The target is a flavin reductase like domain-containing protein from *Desulfofundulus thermosubterraneus*.

Target sequence: MVSGRDEDKFALTGFTPQPATKVQAPLIAECPVNIECRVNQIISLGSHDMFISEILAVHVDEAVLDEKGRIDVRKMEPVAFVAGQYWAVTRHLADMGFARPKK

Starting binder: SRKVYDFEDEDEDEEEKKDLLSQLSSIFSALFGENVVKIDEKGIWIIPGPVDEPVEDMSVALSPNGLPIVLKPKSQ

The predicted pose of the binder on its target:
């Protein structure tokens, strides 16, 4: 892991920090989703640590919500990183389970 | 503008909060795999790699292109 501080992340990315409502960690203004968490437990896995946290608040940019208040994945413009390349996720093909046998 | 869901406020619509968590769980699993971030009704599990300092709070942001970013309070 790169152990850079949050100041380094903002300087490298140009993202804008914003104060959170329940935690001391900053939020990112440019991110459509920000989740405020309280860490309940840290479990050491050797080369990695697992954070088990309670969700205190979730901030969702209204620009990524549909008329019913649900997240519209297409408005989030997500990408996948495959074989060293970024690929856009742009089209809904089917709901879960459309091709699975019932039995 | 942003919509803020307060998970400590019992007066908010619990069905809407559960639906939100289900949506976020699906999005994070699709983008990062269940071995990096997992979300359920009890909270969020994150495996960011080794951690130098204990933390009591953090925030997790989903960048414009869908990457998770973990933020901690400034240390003094």
């Amino acid at each position: 892991m790169v152990s850079g501080r949050d100041e380094d992340k903002f300087a490298l990315t140009g993202f804008t920090p914003q104060p959170a409502t329940k935690v001391q960690a900053p939020l990112i203004a440019e991110c459509p989703v920000n989740i405020e968490c309280r860490v309940n437990q840290i479990i050491s896995l050797g080369s990695h640590d697992m954070f088990i946290s309670e969700i205190l608040a979730v901030h969702v940019d209204e620009a990524v919500l549909d008329e019913k208040g649900r997240i519209d994945v297409r408005k989030m413009e997500p990408v996948a990183f495959v074989a060293g390349q970024y690929w856009a996720v742009t089209r809904h093909l089917a709901d879960m389970g459309f091709a699975r046998p019932k039995k | 503008s942003r919509k803020v869901y307060d998970f400590e406020d019992e007066d908010e619509d619990e069905e809407e909060k559960k639906d939100l968590l289900s949506q976020l769980s699906s999005i994070f699993s699709a983008l990062f795999g269940e071995n990096v971030v997992k979300i359920d009704e009890k909270g969020i599990w994150i495996i960011p790699g080794p951690v130098d300092e204990p933390v009591e709070d953090m925030s997790v942001a989903l960048s414009p292109n869908g990457l998770p970013i973990v933020l901690k309070p400034k240390s003094q």

Binding was never measured; every structure and every effect described here was computed by a structure prediction model.

## Variant 1: positions 5, 27 and 69

The first variant carried p.Tyr5Gln + p.Ile27Trp + p.Ile69Phe. It was predicted to bind worse than the reference, at this point the starting design, which therefore stayed in place. On the binder's strand 1, Tyr5 had paired through its backbone with target Val58 and laid its side chain against target Val58 and Val60. Gln5 kept only the backbone pairing. On helix 1, Trp27 gave up target Ile71 and Val73, kept Met76 and reached Pro78. Phe69, on strand 5, kept Ile28 and added Phe15. Polar glutamine probably suited the two valines poorly, but three replacements came together, so the loss cannot be pinned on one.

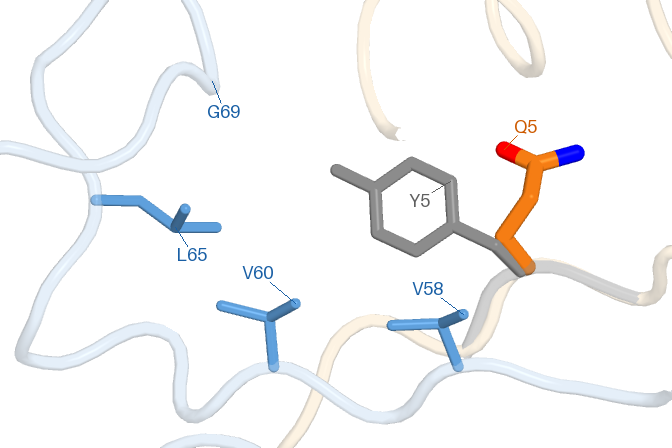
p.Tyr5Gln near target Val58, Val60, Leu65 and Gly69, with the old side chain in gray, the new one in orange and target residues in blue. Throughout, dashed lines are the polar contacts of just the one model drawn; the text goes by what most predictions agree on, which may be fewer bonds.

## Variant 2: positions 8, 57 and 62

Next came p.Glu8Leu + p.Asp57Pro + p.Leu62Phe, with no clear change in predicted affinity; the reference was kept. Glu8, in the loop after strand 1, had formed salt bridges with target Lys22 and Arg38. Leu8 lost both but still lay against Lys22 and Leu56. On strand 4, Pro57 lost the side-chain hydrogen bond to the backbone of target Gln24 and kept contact with Val23. Phe62 exchanged target Met76 for Ile35 while holding Val33. The added hydrophobic contact may have offset the lost polar ones.

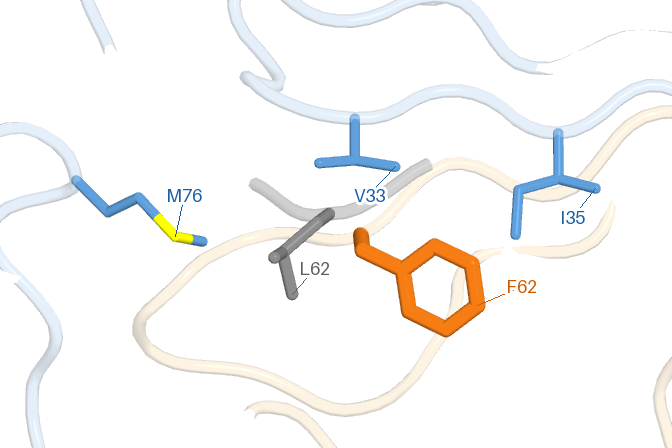
p.Leu62Phe beside target Val33, Ile35 and Met76.

## Variant 3: positions 7, 8 and 39

This variant combined p.Phe7Ile + p.Glu8Gln + p.Ile39Leu. The modelled interaction was about as strong as before, and the reference did not change. Ile7 preserved every contact of Phe7: target Ile55, Leu56, Ala57 and Val58, plus the backbone hydrogen bond with Leu56. Gln8 replaced the salt bridges with a hydrogen bond to target Lys22. Leu39, on strand 2, rested on target Ile55, which Ile39 had only grazed. The result fits the small net change in contacts: one hydrophobic side chain stood in for another at position 7, and a polar one for a charged one at position 8.

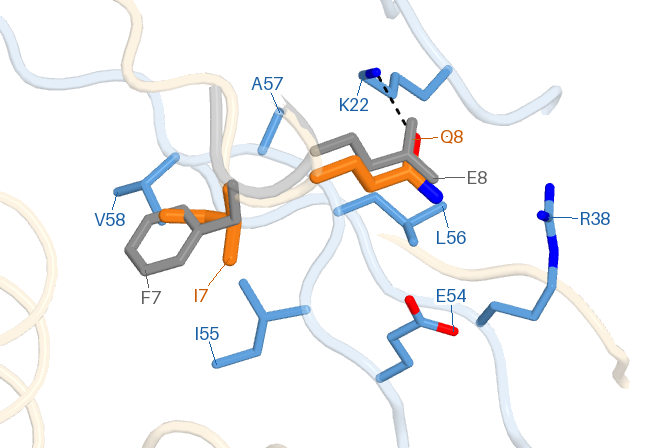
p.Phe7Ile and p.Glu8Gln near target Lys22, Arg38, Glu54, Ile55, Leu56, Ala57 and Val58.

## Variant 4: positions 7 and 69

With p.Phe7Leu + p.Ile69Lys, predicted affinity was essentially unchanged, so the reference stood. Leu7 held on to target Ile55 and the backbone hydrogen bond with Leu56, but its side chain no longer met Leu56, Ala57 or Val58. Ile69 had touched target Ile28; Lys69 had no lasting contact with the target. The contacts do not explain why these losses had no clear cost.

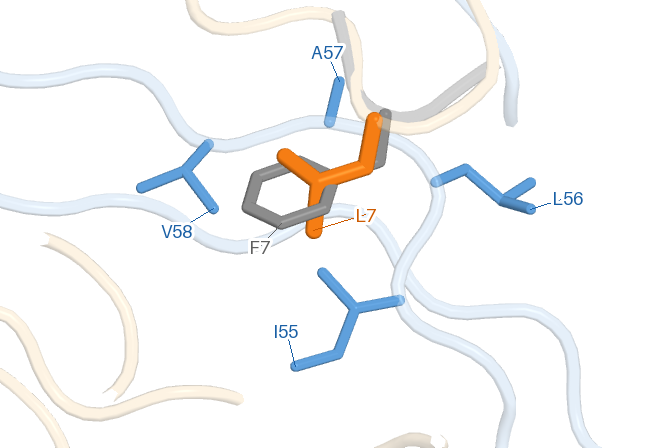
p.Phe7Leu near target Ile55, Leu56, Ala57 and Val58.

## Variant 5: positions 46 and 59

The pair p.Ile46Leu + p.Ser59Asn was predicted to bind better, and both replacements were carried into a new reference. Leu46, on strand 3, simply kept the backbone pairing with target Phe51. Position 59, on strand 4, changed much more. Ser59 had made one side-chain hydrogen bond, to the backbone of target Pro26. Asn59 kept it, added others to the backbone of Ile35 and to Asn34, and touched Pro26, Leu27 and Asn34. The larger, polar amide probably suited this mixed surface, though the two replacements were not tested apart.

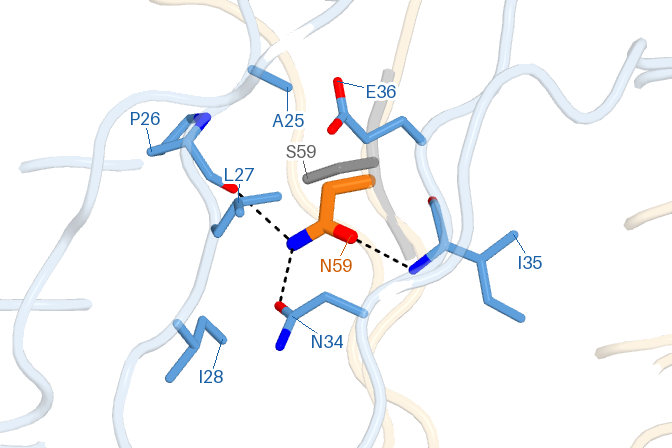
p.Ser59Asn near target Ala25, Pro26, Leu27, Ile28, Asn34, Ile35 and Glu36.

## Variant 6: positions 31 and 59

The new reference then received p.Leu31Ala + p.Asn59Tyr. The modelled interaction became weaker, and neither replacement was kept. Leu31, on helix 1, had rested against target Pro78 and Ala80; the smaller Ala31 made only slight contact there. Tyr59 lay against target Ala25, Pro26, Leu27, Ile28 and Asn34, yet had none of Asn59's hydrogen bonds. More hydrophobic contact apparently did not make up for the lost polar bonds and the trimmed leucine, whose shares remain unknown.

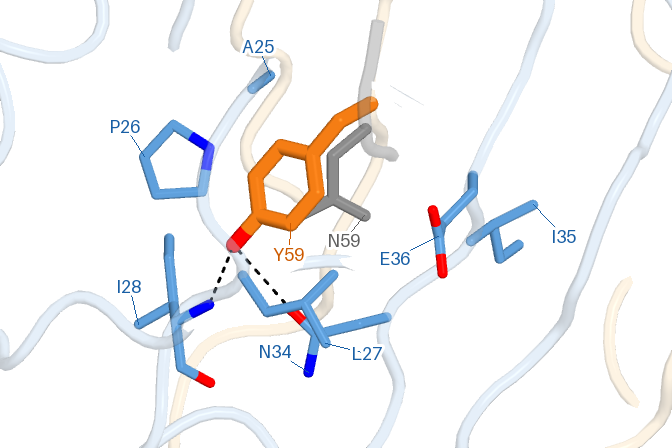
p.Asn59Tyr near target Ala25, Pro26, Leu27, Ile28, Asn34, Ile35 and Glu36.

## Variant 7: positions 8, 44 and 70

Here the replacements were p.Glu8Ser + p.Ile44Ala + p.Val70Ile, and together they were predicted to diminish binding. The reference remained. Ser8 lost both salt bridges and only brushed target Leu56. Ala44, on strand 3, kept its backbone pairing with target Ser53 and some contact with Ile55, but no longer lay against Ser53's side chain. Ile70 kept the backbone hydrogen bond to target Lys9. Two side chains had become smaller, which likely left the target less well covered.

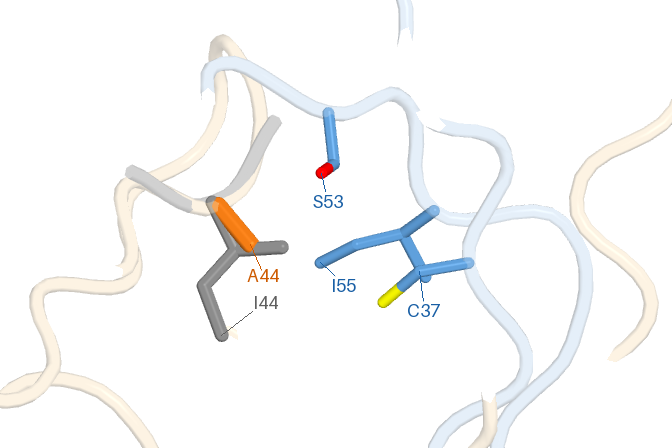
p.Ile44Ala near target Cys37, Ser53 and Ile55.

## Variant 8: positions 2, 47 and 60

For p.Arg2Glu + p.Ile47Ala + p.Val60Phe, the model gave a predicted loss, and the reference was unchanged. Arg2, on strand 1, had hydrogen-bonded to the backbone of target Ile28, Ala29 and Cys31 and rested on Val60. Glu2 had only His59, as a hydrogen bond and a contact. Ala47 nearly lost the site formed by target Leu45, His48 and Met50, which Ile47 had filled. Phe60 kept its backbone pairing with target Ile35 and added side-chain contact. The losses at positions 2 and 47 are both plausible causes, and this variant cannot separate them.

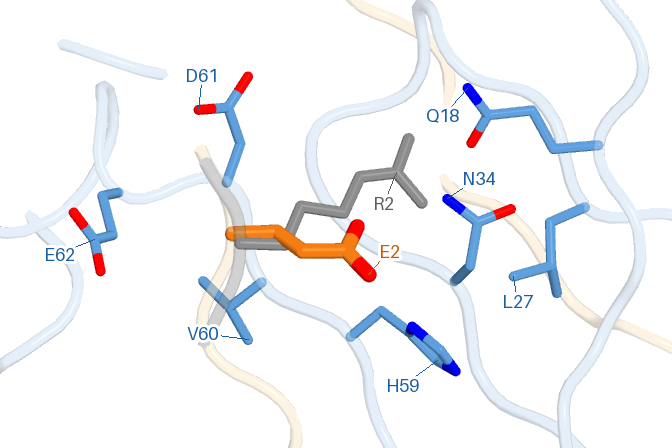
p.Arg2Glu near target Gln18, Leu27, Asn34, His59, Val60, Asp61 and Glu62.

## Variant 9: positions 48, 49 and 64

The set p.Pro48Ile + p.Gly49Glu + p.Pro64Lys was predicted to boost binding, and all three replacements joined the reference. At the end of strand 3, Pro48 had touched target Phe51. Ile48 kept that contact, added Met1 and formed a backbone pairing with Asp49. Glu49, like Gly49, made only marginal contact. In the loop after strand 4, Lys64 settled against target Glu77, where Pro64 had made only faint contacts. Opposite charges at Lys64 and Glu77 may have helped, as may the new strand pairing; their shares are unresolved.

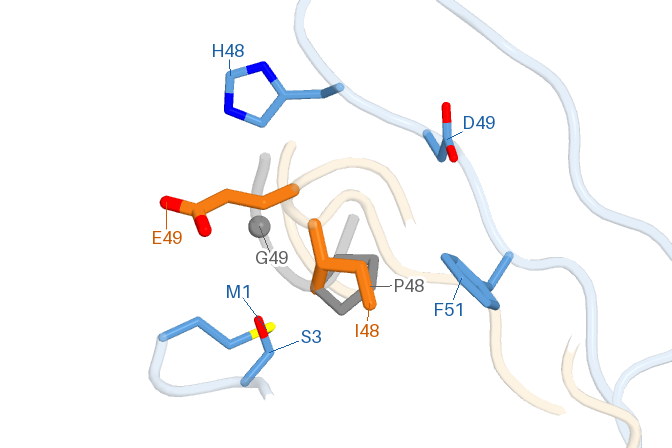
p.Pro48Ile and p.Gly49Glu near target Met1, Ser3, His48, Asp49 and Phe51.

## Variant 10: positions 39 and 50

Then p.Ile39Trp + p.Pro50Ser was tried, and predicted affinity fell; the reference was retained. Trp39 had no lasting target contact, where Ile39 had just grazed Ile55. Ser50 formed a backbone pairing with target Asp49 and touched Phe51, but gave up Pro50's contacts with Ser47, His48 and Asp49. Nearby, Ile44 moved its backbone pairing from target Ser53 to Ile55, and Trp45 lost Met50. Strand 3 seems to have settled differently, though the contacts do not show which replacement was responsible.

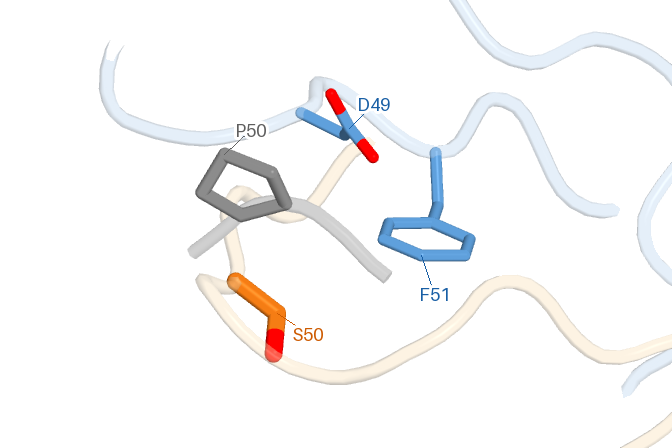
p.Pro50Ser near target Asp49 and Phe51, with the old binder laid onto the new pose.

## Variant 11: positions 3, 6 and 7

With p.Lys3Phe + p.Asp6Glu + p.Phe7Tyr, the model showed no clear gain or loss, and the reference stayed. Phe3 kept the backbone pairing with target Val60 and the contact with Leu65, and added Glu62. Glu6 retained the salt bridge with target Lys22, as expected when one acid replaces another. Tyr7 lost only Ala57 from Phe7's contacts. Unreplaced Tyr5 lost its side-chain contacts with target Val58 and Val60, which the gains elsewhere may have balanced.

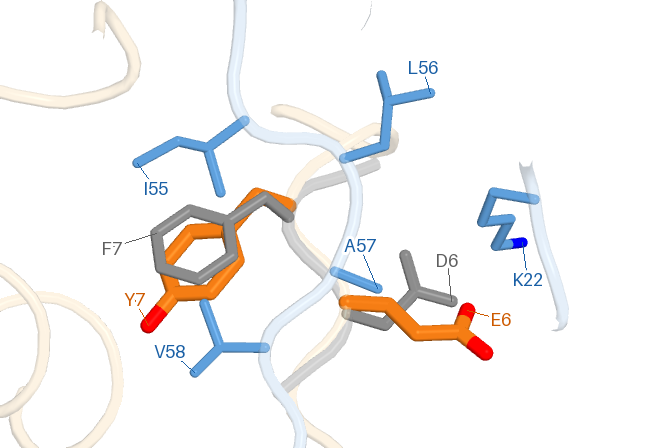
p.Phe7Tyr and p.Asp6Glu near target Lys22, Ile55, Leu56, Ala57 and Val58.

## Variant 12: positions 47 and 50

The replacements p.Ile47Val + p.Pro50Arg left predicted binding about level with the reference, which was not updated. Val47 still met target Leu45, His48 and Met50, so the slightly smaller hydrophobic side chain apparently sufficed. Arg50 kept contact with target Asp49 and exchanged the side-chain contacts with Ser47 and His48 for a backbone pairing with Ser47.

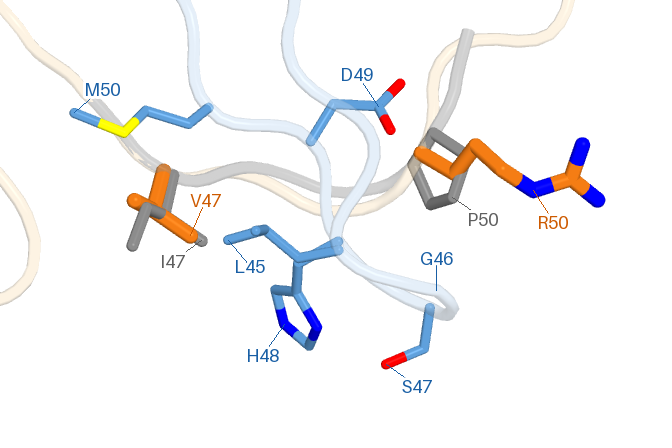
p.Ile47Val and p.Pro50Arg near target Leu45, Gly46, Ser47, His48, Asp49 and Met50.

## Variant 13: positions 8 and 59

Combining p.Glu8Phe + p.Asn59Phe produced a large predicted loss, and the reference was kept. Phe8 lost the salt bridges with target Lys22 and Arg38 and made only weak contact with Lys22 and Leu56. Phe59 lay against target Ala25, Pro26, Leu27 and Ile28, but lost Asn34 and every hydrogen bond Asn59 had made. An aromatic ring without a polar group probably could not replace the amide, although the change at position 8 may have contributed.

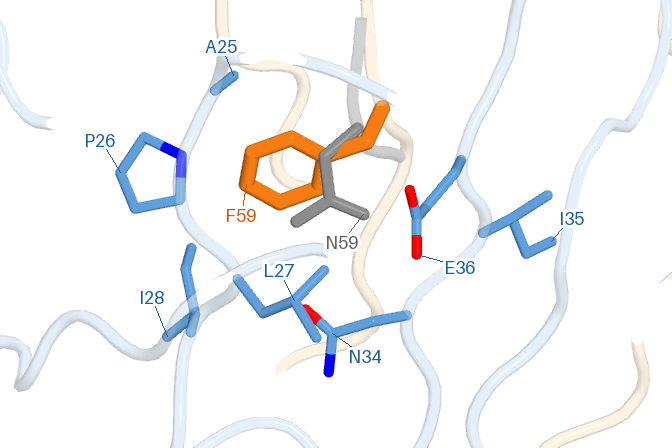
p.Asn59Phe near target Ala25, Pro26, Leu27, Ile28, Asn34, Ile35 and Glu36.

## Variant 14: positions 19 and 48

For p.Asp19Arg + p.Ile48Val, the predicted affinity barely differed from the reference, which held its place. Asp19, on helix 1, had formed a salt bridge with target Arg70; Arg19 put a like charge beside it. Val48 kept the backbone pairing with target Asp49 and the contact with Phe51, and lost Met1. A penalty for the charge reversal would be expected, and the contacts do not explain its absence.

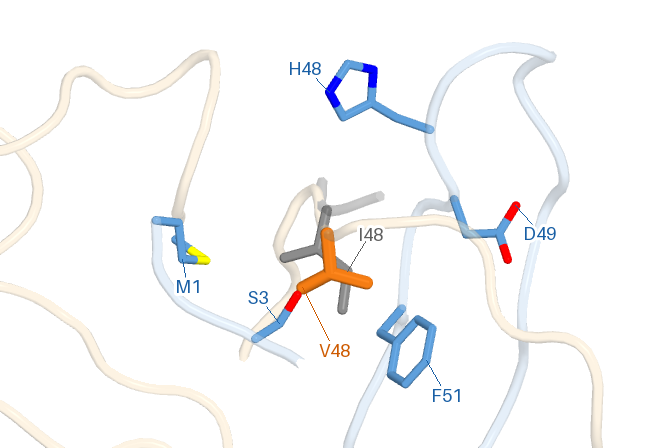
p.Ile48Val near target Met1, Ser3, His48, Asp49 and Phe51.

## Variant 15: positions 2 and 7

The variant p.Arg2Met + p.Phe7Thr was predicted to bind about equally well, so the reference did not move. Met2 lost Arg2's hydrogen bonds but lay against target His59, Val60 and Asp61. Thr7 touched target Ile55 and Leu56 and added side-chain hydrogen bonds to their backbones, while losing Ala57 and Val58. Methionine's hydrophobic contact with Val60 may have compensated for the missing polar bonds.

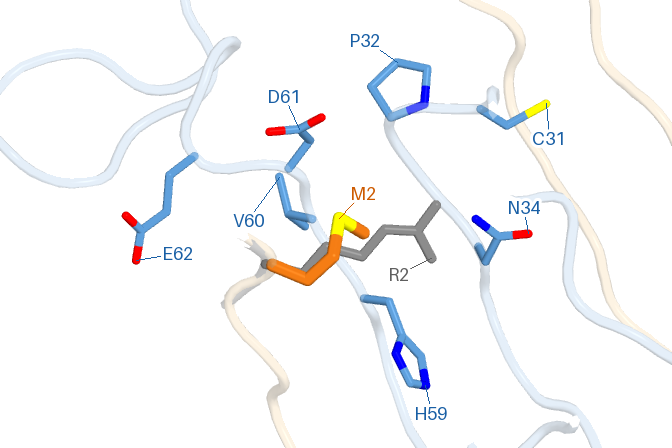
p.Arg2Met near target Cys31, Pro32, Asn34, His59, Val60, Asp61 and Glu62.

## Variant 16: positions 27 and 49

Introducing p.Ile27Lys + p.Glu49Gly gave a predicted loss of affinity, and the reference survived. Lys27 still reached target Ile71 and Val73, just as Ile27 had. Gly49, which restored the starting residue, made only marginal contacts, much like Glu49. A charged side chain is a poorer partner for isoleucine and valine, which may account for part of the loss.

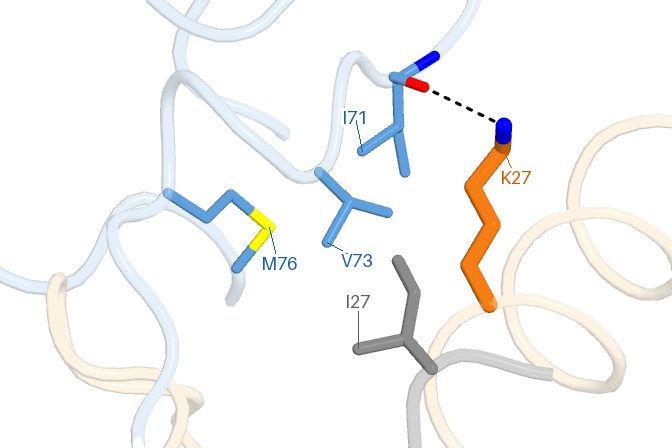
p.Ile27Lys near target Ile71, Val73 and Met76.

## Variant 17: positions 44 and 68

With p.Ile44Leu + p.Pro68Met, the modelled interaction got stronger, and both replacements entered the reference. Leu44 kept target Cys37 and Ile55, exchanged side-chain contact with Ser53 for Ile35, and gained a second backbone hydrogen bond with Ser53. Met68, on strand 5, left target Met1 for Phe15, Ile28 and Cys31. Methionine's long hydrophobic side chain suits such a patch, but the gain belongs to the pair.

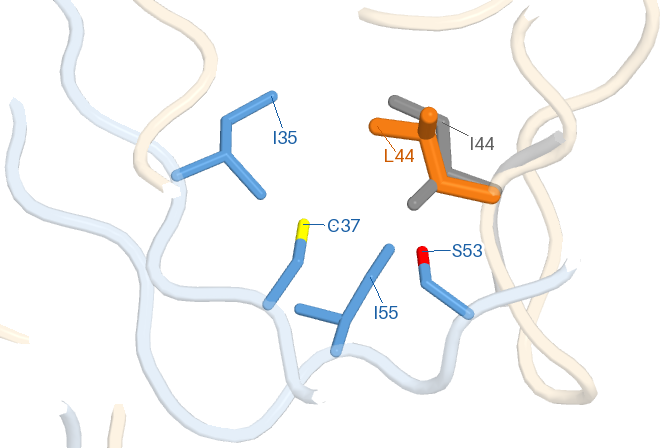
p.Ile44Leu near target Ile35, Cys37, Ser53 and Ile55.

## Variant 18: positions 3 and 62

Trying p.Lys3Val + p.Leu62Ile brought no clear predicted change, and the reference was left alone. Val3 kept the backbone pairing with target Val60 and exchanged Leu65 for Glu62. Ile62 kept its backbone pairing with target Val33 and its contact with Met76, and added side-chain contact with Val33. Contacts were largely conserved, in line with the result.

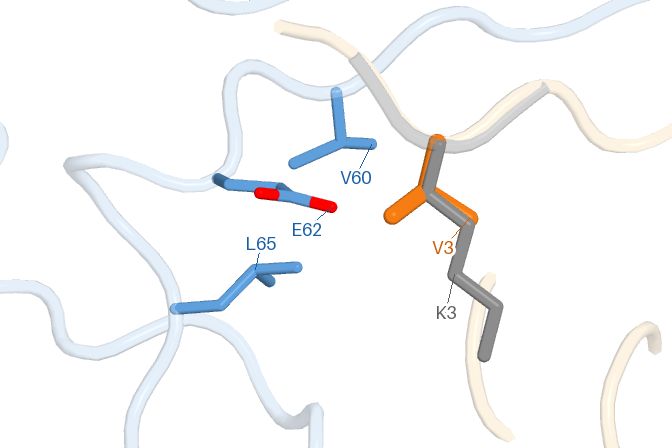
p.Lys3Val near target Val60, Glu62 and Leu65.

## Variant 19: positions 2, 5 and 61

Finally, p.Arg2Glu + p.Tyr5Leu + p.Ala61Glu was predicted to bind far worse, and none of it was adopted. Glu2 again exchanged Arg2's hydrogen bonds and its contact with target Val60 for His59 alone. Leu5 kept the backbone pairing with target Val58 but lost side-chain contact with Val58 and Val60. Glu61 still met target Cys31 and Asn34 and added Ile28. Neighboring Asn59 lost its hydrogen bond to Asn34. Lost contact with Val60 at both positions 2 and 5 may have mattered, though the three effects cannot be divided.

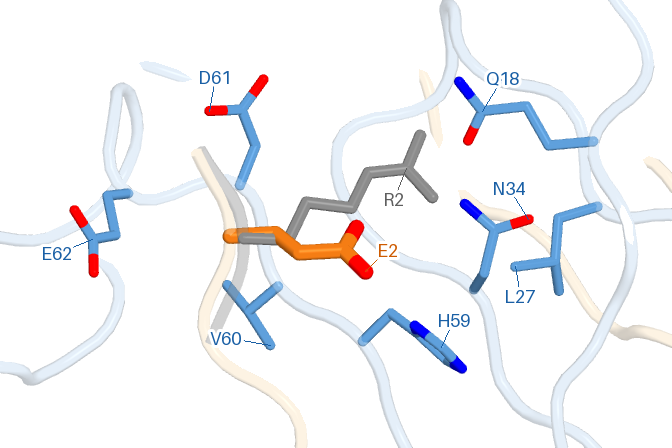
p.Arg2Glu near target Gln18, Leu27, Asn34, His59, Val60, Asp61 and Glu62.

## The final design

The best design was the reference set by variant 17. It was predicted to bind far better than the starting binder, from which it differed by p.Ile44Leu + p.Ile46Leu + p.Pro48Ile + p.Gly49Glu + p.Ser59Asn + p.Pro64Lys + p.Pro68Met.

Final binder: SRKVYDFEDEDEDEEEKKDLLSQLSSIFSALFGENVVKIDEKGLWLIIEPVDEPVEDMNVALSKNGLMIVLKPKSQ

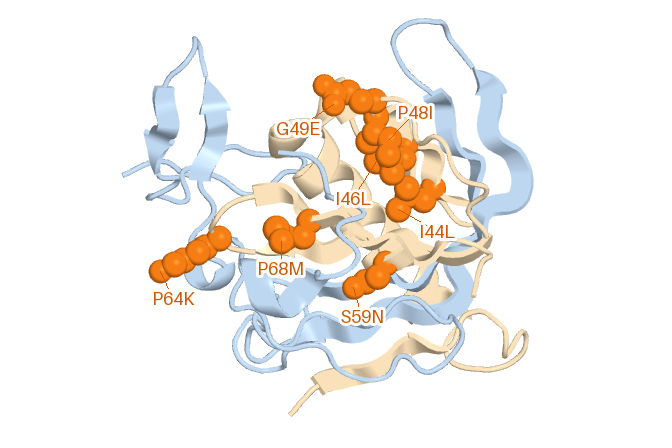
The whole final complex, with the target in pale blue, the binder in pale orange and the side chains that differ from the start as orange spheres.

## What this target wants from a binder

The predictions favor a binder whose strands 1, 3 and 4 pair with the target's backbone and whose side chains match the surface between them. On strand 4, position 59 favored asparagine, which can hydrogen-bond around target Pro26, Asn34 and Ile35; tyrosine and phenylalanine appeared only in weaker variants.

Strand 3 favored hydrophobic side chains of fair size: leucine at 44, isoleucine or valine at 47 and 48. Alanine at 44 or 47 came with predicted losses. Methionine at 68 and lysine at 64, facing target Glu77, came with gains, but always alongside other replacements.

On strand 1, position 2 favored arginine or methionine, both of which met target Val60; glutamate did not, and both variants carrying it were weaker. Tyr5 is best kept, with some doubt, since its replacements were never tested alone. On helix 1, isoleucine at 27 looked preferable to tryptophan or lysine.

Position 7 accepted isoleucine, leucine, tyrosine and threonine without clear change. Position 8 accepted leucine and glutamine, while serine and phenylalanine, which made little contact, appeared in weaker variants. What the predictions advise against is shrinking hydrophobic contacts, or giving up asparagine's hydrogen bonds for an aromatic ring.